# A nanobody against a Streptomyces STAS domain

The target, a STAS domain-containing protein from Streptomyces: MDASSEDRPRGDVGFRQDGEGPVGVQYAAGGAWVIAARGDLDLTSLPPLDAALTAASAEHSQVILDVSGVTFGDSAFLNLMLRVHQNADLRVARPQPQLRRLLEITGADQVLDVRDDLDAVPRP

The starting binder, a 112-residue nanobody (VHH): EVQLVESGGGLVQAGGSLRLSCVASGIIVEDNILAWYRQPPGNERDWVATIMDDYTLYADSVKGRFTVSRDNAKNTLYLQMNSLEPEDTATYYCWDVMNGIWGQGTLVTVSS

The two are predicted to dock like this:
């Protein structure tokens, strides 16, 4: 159960990651590519997530970044999200209070598509 | 220890221009997220602009008229305000977003 994923939509290649890192599950949903992020995200921890988001934005017109597992984000994470949004329609889903506050006080929530749920419904 | 000191406010006619300065000490402006807010008389503080790394963000009400920039040698944040309107009348504050430090503000009055 823990190693096998009945919860995944279907046969995503490479889901069984070794070790711990900021990139969780990735999968297709409703025409978007979903990437889960987790942990404390700063300049030292971001490179794997940067690589995943960059690859996804090159292949998909909409990317959903599920940040429900993100306990802390700083300016490096914010800059990454803004850069990805320039290249693809980025939705930021389920921010915890610290990250939500960062998005609000910087005005980034007026630029990024921030949602409280993980629905893959197109933005109206 | 962190201090932000705004200056450059004053009285200006509608259509005019002003440049506000925010001199920082105790932080390096290049390494921080800095923002401009403004508080119109009798109202709450409103976000105006944010500068971070490679990005500048602007409220819709000021896009195309205001430009935020910085001079790293002087450790100073600027707000260039063009095509000023009476609705731009407010006290303008510099804000260090991550440390939660406000400056004391500088008053801008735009007369018709």
């Amino acid at each position: 159960m823990d190693a096998s994923s009945e919860d995944r939509p279907r046969g995503d290649v490479g889901f069984r990651q070794d070790g711990e890192g900021p990139v969780g599950v990735q999968y297709a949903a409703g025409g978007a590519w979903v990437i889960a992020a987790r942990g404390d995200l700063d300049l030292t921890s971001l490179p794997p997530l940067d690589a995943a988001l960059t690859a996804a934005s090159a292949e998909h017109s909409q990317v959903i970044l599920d940040v429900s597992g993100v306990t802390f984000g700083d300016s490096a994470f914010l800059n990454l999200m803004l850069r990805v949004h320039q290249n693809a329609d980025l939705r930021v889903a389920r921010p915890q209070p610290q990250l939500r506050r960062l998005l609000e006080i910087t005005g980034a929530d007026q630029v990024l598509d921030v949602r409280d749920d993980l629905d893959a419904v197109p933005r109206p | 220890e962190v201090q932000l000191v705004e200056s450059g406010g004053g009285l200006v006619q509608a259509g005019g221009s002003l440049r506000l300065s925010c001199v920082a000490s105790g932080i390096i402006v290049e390494d921080n997220i800095l923002a401009w807010y403004r508080q119109p008389p009798g109202n709450e503080r409103d976000w105006v602009a944010t500068i971070m790394d490679d990005y500048t963000l602007y409220a819709d009400s000021v896009k195309g008229r205001f430009t935020v920039s910085r001079d790293n040698a002087k450790n100073t944040l600027y707000l260039q305000m063009n095509s000023l309107e009476p609705e731009d009348t407010a006290t303008y504050y510099c804000w260090d977003v991550m440390n939660g430090i406000w400056g004391q503000g500088t008053l801008v009055t735009v007369s018709s």

## The site

The site consisted of two largely helical stretches of the target, one running from Ser75 to Gln86 and the other from Leu102 to Val111, with Gly107 in a loop. The starting nanobody met the first mainly through CDR2 residues Met52, Asp53 and Tyr55. It met the second through framework residues Tyr37 and Trp47, CDR2 residues Thr50 and Leu57, and Val97 of CDR3. Its CDR1 residue Ile33 touched both.

All structures and binding effects described here were computed, not measured. Residues are numbered sequentially along each chain, without an antibody numbering scheme. Each step made substitutions in the template, meaning the best nanobody so far, and was compared with it.

## CDR2 and the neighbouring CDR3 contact

Step 1 combined Leu57→Ile with Val97→Ala, and predicted binding was reduced. In the template, Leu57 lay against the target's Ala108 and Val111, and Val97 against Ile105. The variant could not be placed on the target with confidence, so its contacts were unknown. Isoleucine branches closer to the backbone than leucine, and alanine is shorter than valine, so either might have loosened a nonpolar contact.

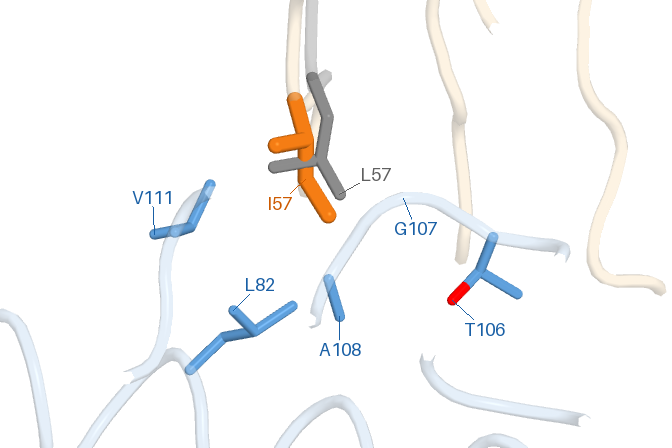
Leu57→Ile near target residues Ala108 and Val111, with the old side chain in gray, the new one in orange and the target's residues in blue. Dashes in these pictures mark polar contacts in a single prediction; the text goes by what most predictions agree on, which may be fewer bonds.

Step 2 paired Thr50→Ile with Asp53→Glu. Predicted affinity decreased sharply. Thr50 had been hydrogen-bonded to the backbone of the target's Thr106, and Asp53 to Asn79. No reliable binding geometry emerged for the variant. Isoleucine lacks threonine's hydroxyl and glutamate holds its carboxylate farther out than aspartate, so both bonds were plausibly at risk.

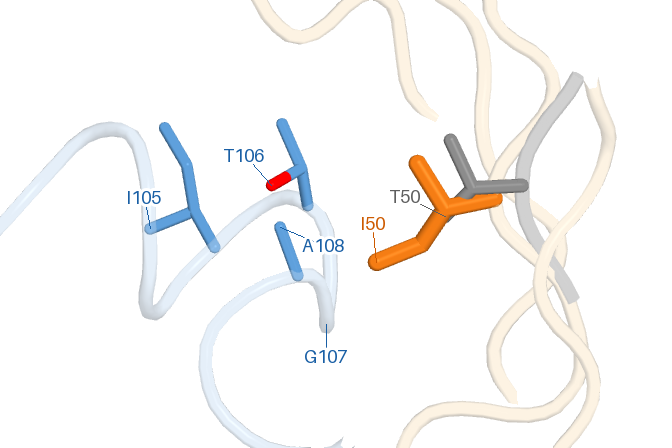
Thr50→Ile beside target residues Ile105 to Ala108, with the variant laid onto the template's pose.

With Asp53→His and Leu57→Thr in step 3, computed binding went down steeply. The model again failed to settle on an arrangement. Histidine put a ring where a small carboxylate had met the target's Asn79, while threonine offered Ala108 and Val111 less hydrocarbon than leucine had. Either could have been responsible.

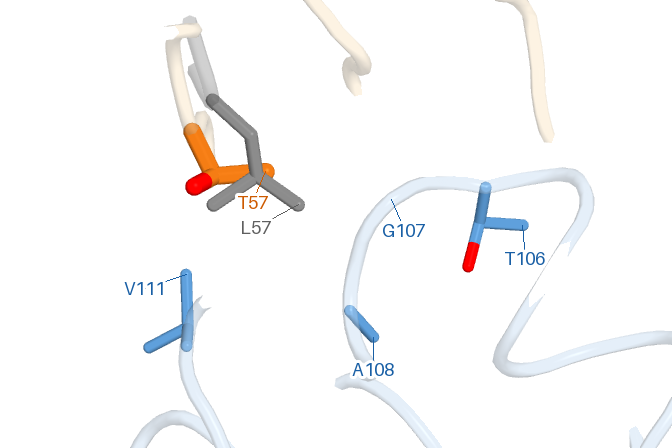
Leu57→Thr with target residues Thr106, Gly107, Ala108 and Val111.

Step 4, Tyr55→Lys together with Val97→Ile, was predicted to diminish binding. Tyr55 had rested on the target's Asn79, Leu82 and Arg83 and formed a hydrogen bond to the Arg83 backbone. The variant's position was uncertain. Lysine gave up the flat ring and may have brought a positive charge near Arg83, but its effect could not be separated from that of the extra methyl group at position 97.

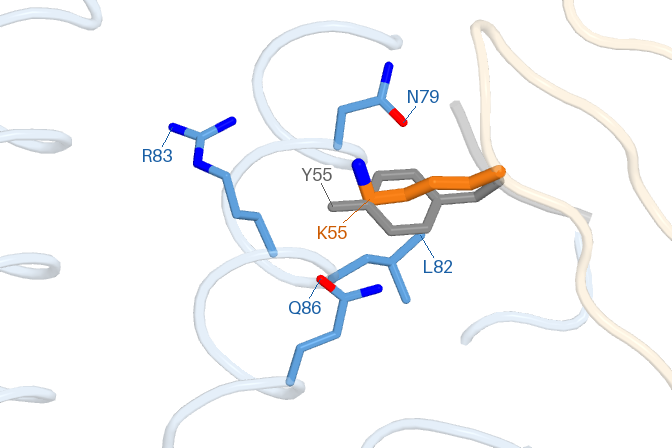
Tyr55→Lys with target residues Asn79, Leu82, Arg83 and Gln86.

## The helix from Ser75 to Gln86

Step 5 introduced Met52→Leu and Tyr55→Phe, and predicted binding was greatly improved. Where Met52 had touched only the target's Leu78, Leu52 also reached Ser75 and Asn79. Phe55 lost the hydrogen bond to the Arg83 backbone, but kept the contacts with Asn79, Leu82 and Arg83 and added Gln86. Broader packing along the helix apparently outweighed the lost bond, although neither substitution could be credited alone. Both were carried into the new template.

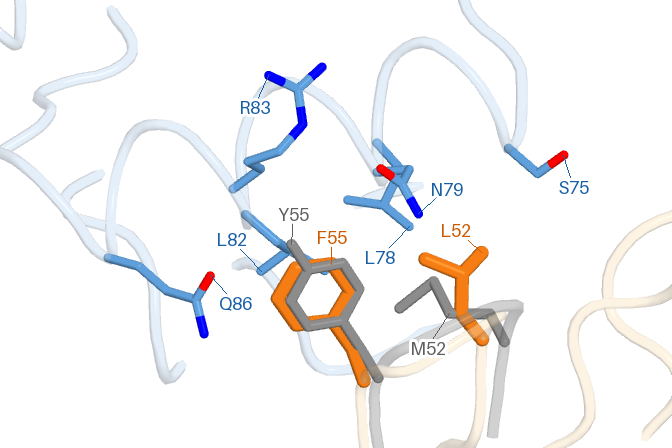
Met52→Leu and Tyr55→Phe along target residues Ser75, Leu78, Asn79, Leu82, Arg83 and Gln86.

In step 6, Leu52→Thr and Phe55→Thr brought a large decrease in predicted affinity. Thr52 formed a hydrogen bond to the target's Asn79 but gave up leucine's packing, and Thr55 reached only Leu82. The short, polar side chains left much of the helix face uncovered, and the new bond seemingly could not compensate.

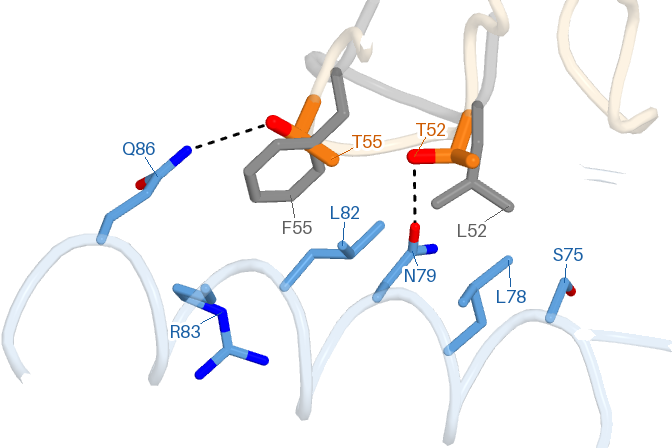
Leu52→Thr and Phe55→Thr facing the target helix from Ser75 to Gln86.

Phe55→Tyr and Val97→His made up step 7, in which computed binding went down markedly. Tyr55 touched the same target residues as Phe55. His97, however, left Ile105 and Thr106, on which valine had rested, and lay against Leu102. Elsewhere the binder's Asp53 gained packing on Asn79, and its Trp95 on Ile105. The contacts pointed to the polar ring at position 97 as the likelier cause, though a cost from the restored tyrosine hydroxyl could not be excluded.

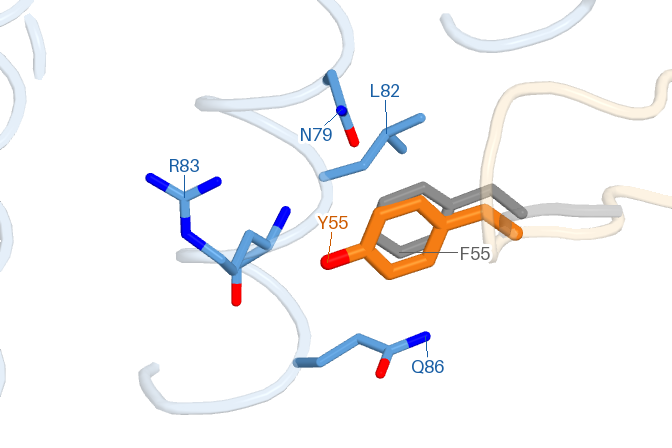
Phe55→Tyr with target residues Asn79, Leu82, Arg83 and Gln86.

Step 8 brought in Leu52→Tyr and Val97→Lys, and predicted binding was reduced. The nanobody shifted on the target. Tyr52 spread across Asp74, Ser75, Leu78, Leu102 and Thr106, while Lys97 touched Ile105 and bonded to its backbone. The binder's Ile33 moved from Ser75 to Ile105, and its Asp53 bonded to Ser75. Meanwhile, framework residues Tyr37 and Trp47 lost their hydrogen bonds to the backbone of Ile105 and Thr106, respectively. The new contacts may have been a poor exchange for those anchors.

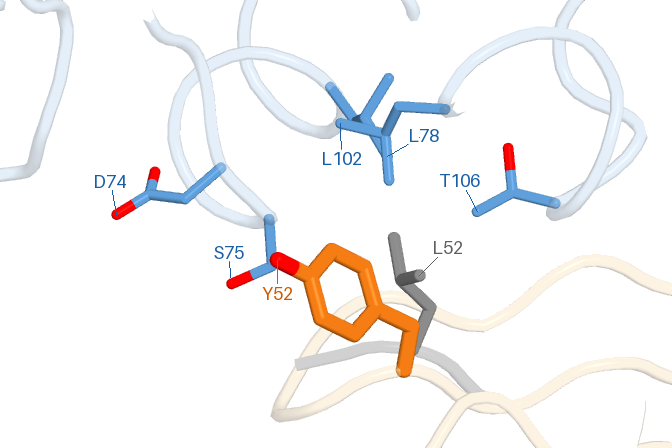
Leu52→Tyr among target residues Asp74, Ser75, Leu78, Leu102 and Thr106, with the template laid onto the new pose.

The substitutions of step 9, Leu52→Asp and Leu57→Ile, were predicted to diminish binding severely. Leu52 had covered the target's Ser75, Leu78 and Asn79, and Leu57 in this template touched Leu82, Ala108 and Val111. The variant had no dependable placement. A carboxylate beside Leu78 would be costly to strip of water, which offered one explanation, but the altered branching at position 57 may also have mattered.

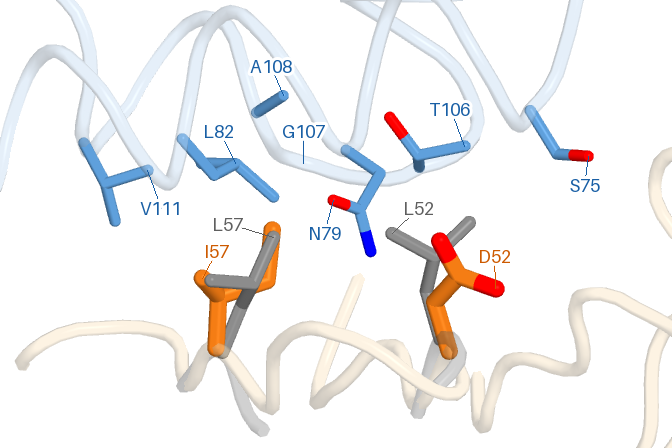
Leu52→Asp and Leu57→Ile near target residues Ser75, Asn79, Leu82 and Thr106 to Ala108, with the variant laid onto the template's pose.

## Hydrogen bonds to Asn79 and Thr106

When step 10 combined Asp53→Ser with Leu57→Ile, predicted affinity decreased. Ser53 preserved the hydrogen bond to the target's Asn79, and Ile57 kept leucine's partners Leu82, Ala108 and Val111. The losses lay elsewhere, as the binder's Ile33 parted from Thr106 and its Leu52 from Asn79. The substituted residues' own contacts did not explain the result, which may have reflected a subtly poorer overall fit.

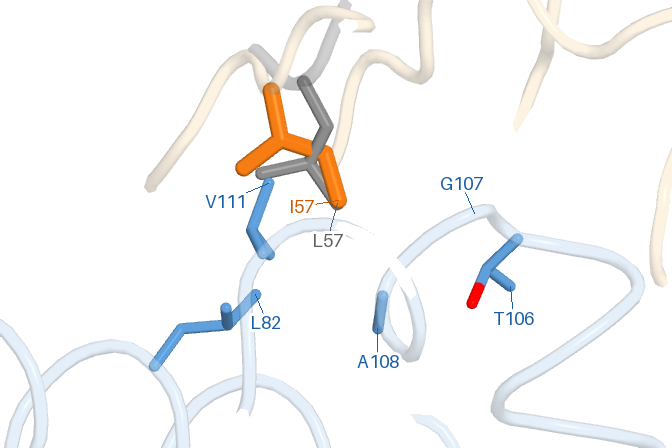
Leu57→Ile with target residues Leu82, Thr106, Gly107, Ala108 and Val111.

Step 11 made the single substitution Thr50→Asp, and computed binding went down sharply. Threonine had both packed against the target's Thr106 and bonded to its backbone, whereas aspartate hardly grazed it. The binder's Leu52 also lost contact with Asn79, while Asp53 gained packing there. Unlike a hydroxyl, a charged carboxylate cannot donate a hydrogen bond, and it probably suited this close approach to the backbone poorly.

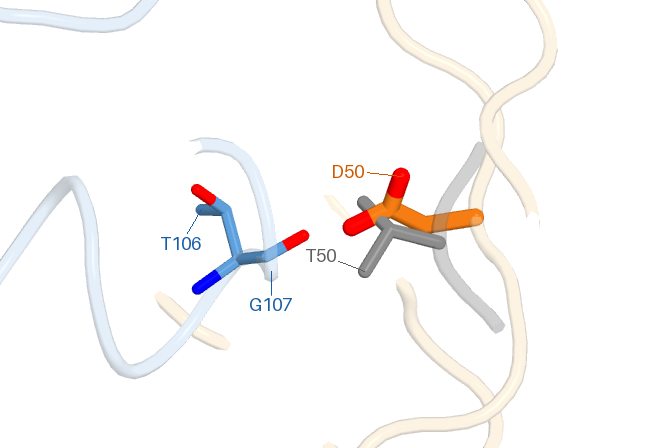
Thr50→Asp beside target residues Thr106 and Gly107.

## CDR3 and the surface around Leu102 and Ile105

After Leu52→Phe and Met98→Phe in step 12, predicted binding was essentially unchanged. Phe52 kept the target's Leu78 and Asn79 and exchanged Ser75 for Leu82. In CDR3, Met98 had only brushed Asp74 and Leu102, while Phe98 rested on both and on Ser75. The rings were accommodated, but the added contact brought no net advantage, and the template kept Leu52 and Met98.

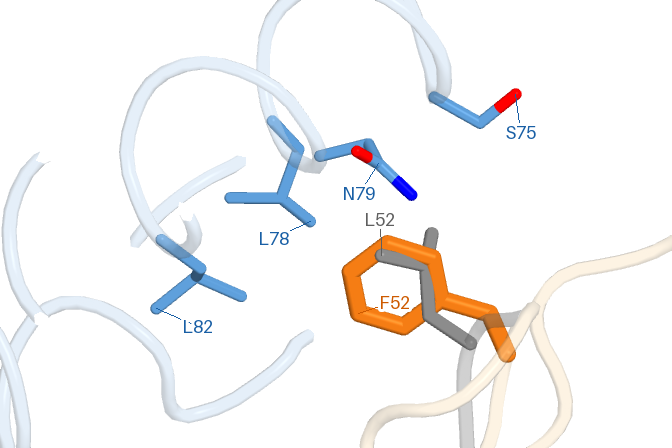
Leu52→Phe with target residues Ser75, Leu78, Asn79 and Leu82.

Step 13 joined Val97→Ile with Gly100→Asp, and predicted affinity increased. Ile97 lay against the target's Ile105 and Thr106, as valine had, and the binder's nearby Trp95 gained a contact with Ile105. Neither glycine nor aspartate at position 100 made a lasting contact with the target. Fuller nonpolar packing around Ile105 was a plausible cause, but Asp100 could have acted indirectly through the loop's shape or charge. Both entered the template.

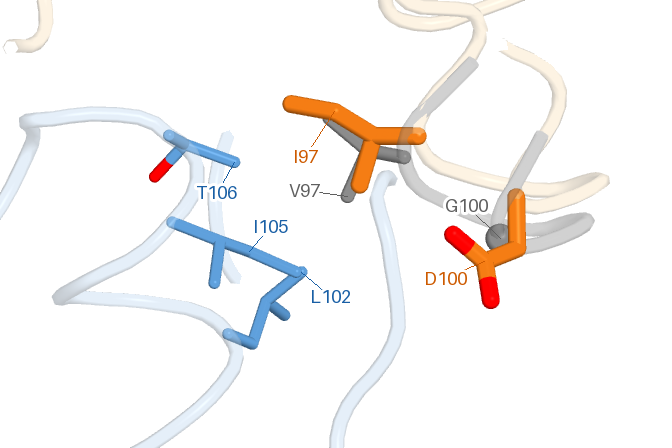
Val97→Ile and Gly100→Asp, shown with target residues Leu102, Ile105 and Thr106.

## The surface between Leu78 and Thr106

Step 14, Leu57→Trp alone, was predicted to boost binding. Leucine in the current template touched the target's Ala108 and Val111. Tryptophan kept both, extended to Leu78, Leu82, Thr106 and Gly107, and hydrogen-bonded to the backbone at Thr106 and Gly107. The indole combines a broad nonpolar face with an NH donor, which probably suited a spot where hydrophobic side chains bordered exposed backbone. Trp57 was carried forward.

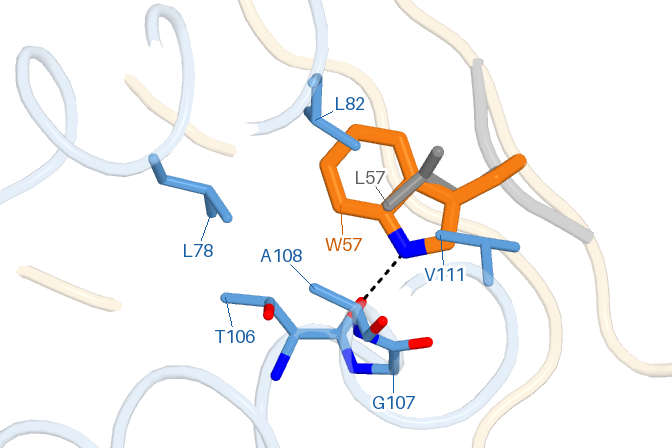
Leu57→Trp among target residues Leu78, Leu82, Thr106, Gly107, Ala108 and Val111.

With Trp57→Asn in step 15, predicted binding was strongly reduced. Tryptophan had bridged the two stretches of the site, and without it the model found no convincing arrangement. Asparagine can also donate a hydrogen bond, but it lacks the reach and nonpolar area to cover the target's Leu78, Leu82 and Val111. Hydrogen-bonding ability alone appeared insufficient here.

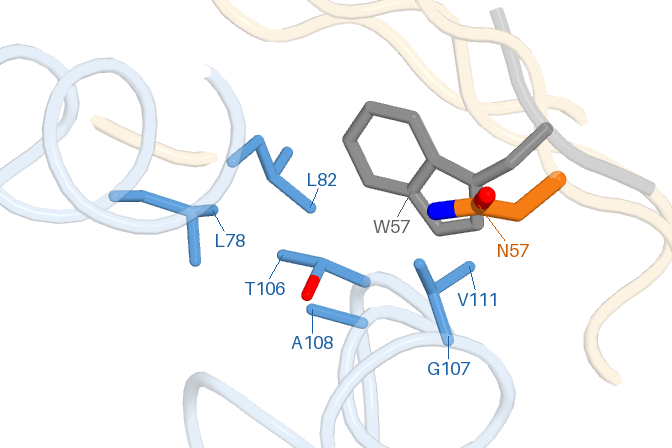
Trp57→Asn with target residues Leu78, Leu82, Thr106, Gly107, Ala108 and Val111.

Step 16 made the CDR1 substitution Ile33→Tyr, and computed binding went down. Ile33 had touched the target's Thr106, and Tyr33 kept that contact while adding Ser75 and Leu102. The wider contact did not account for the decline. The larger ring may have crowded the interface or buried its hydroxyl without a partner.

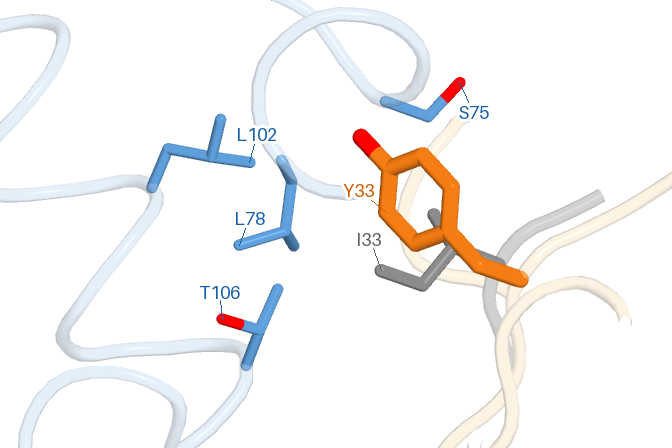
Ile33→Tyr with target residues Ser75, Leu78, Leu102 and Thr106.

## The assembled interface

The best design overall was the template from step 14, carrying Met52→Leu, Tyr55→Phe, Leu57→Trp, Val97→Ile and Gly100→Asp. Its predicted binding was greatly improved over the start, and its interface was modelled with confidence.

Its sequence: EVQLVESGGGLVQAGGSLRLSCVASGIIVEDNILAWYRQPPGNERDWVATILDDFTWYADSVKGRFTVSRDNAKNTLYLQMNSLEPEDTATYYCWDIMNDIWGQGTLVTVSS

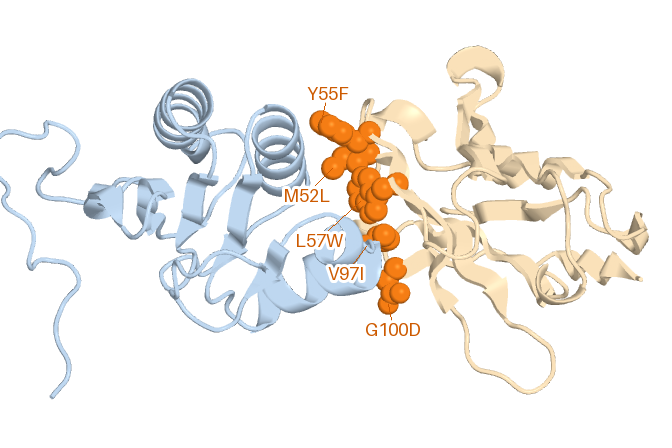
The whole final complex, with the target in pale blue, the binder in pale orange and the side chains that differ from the start as orange spheres.

The predictions favored nonpolar coverage of both stretches of the target, anchored by hydrogen bonds to its backbone. The clearest preference was for tryptophan at binder position 57, spanning Leu78, Leu82 and Thr106 to Val111. Along the Ser75 to Gln86 helix, they favored leucine at 52 paired with phenylalanine at 55. Against Ile105 and Thr106, they favored aliphatic side chains: isoleucine at 33, and isoleucine at 97 in company with Asp100. The polar anchors to keep were the binder's Tyr37, Trp47 and Thr50, bonded to the backbone of Ile105 and Thr106, and its Asp53, bonded to Asn79.

The substitutions to avoid, on the single-change predictions, were aspartate at 50, asparagine at 57 and tyrosine at 33. Polar or charged replacements at 52, 55 and 97, isoleucine at 50 or 57, and replacements for Asp53 were also disfavored, though only in pairs. Additional contacts did not by themselves raise predicted affinity, and the favored side chains were those that extended the packing while leaving the backbone anchors in place.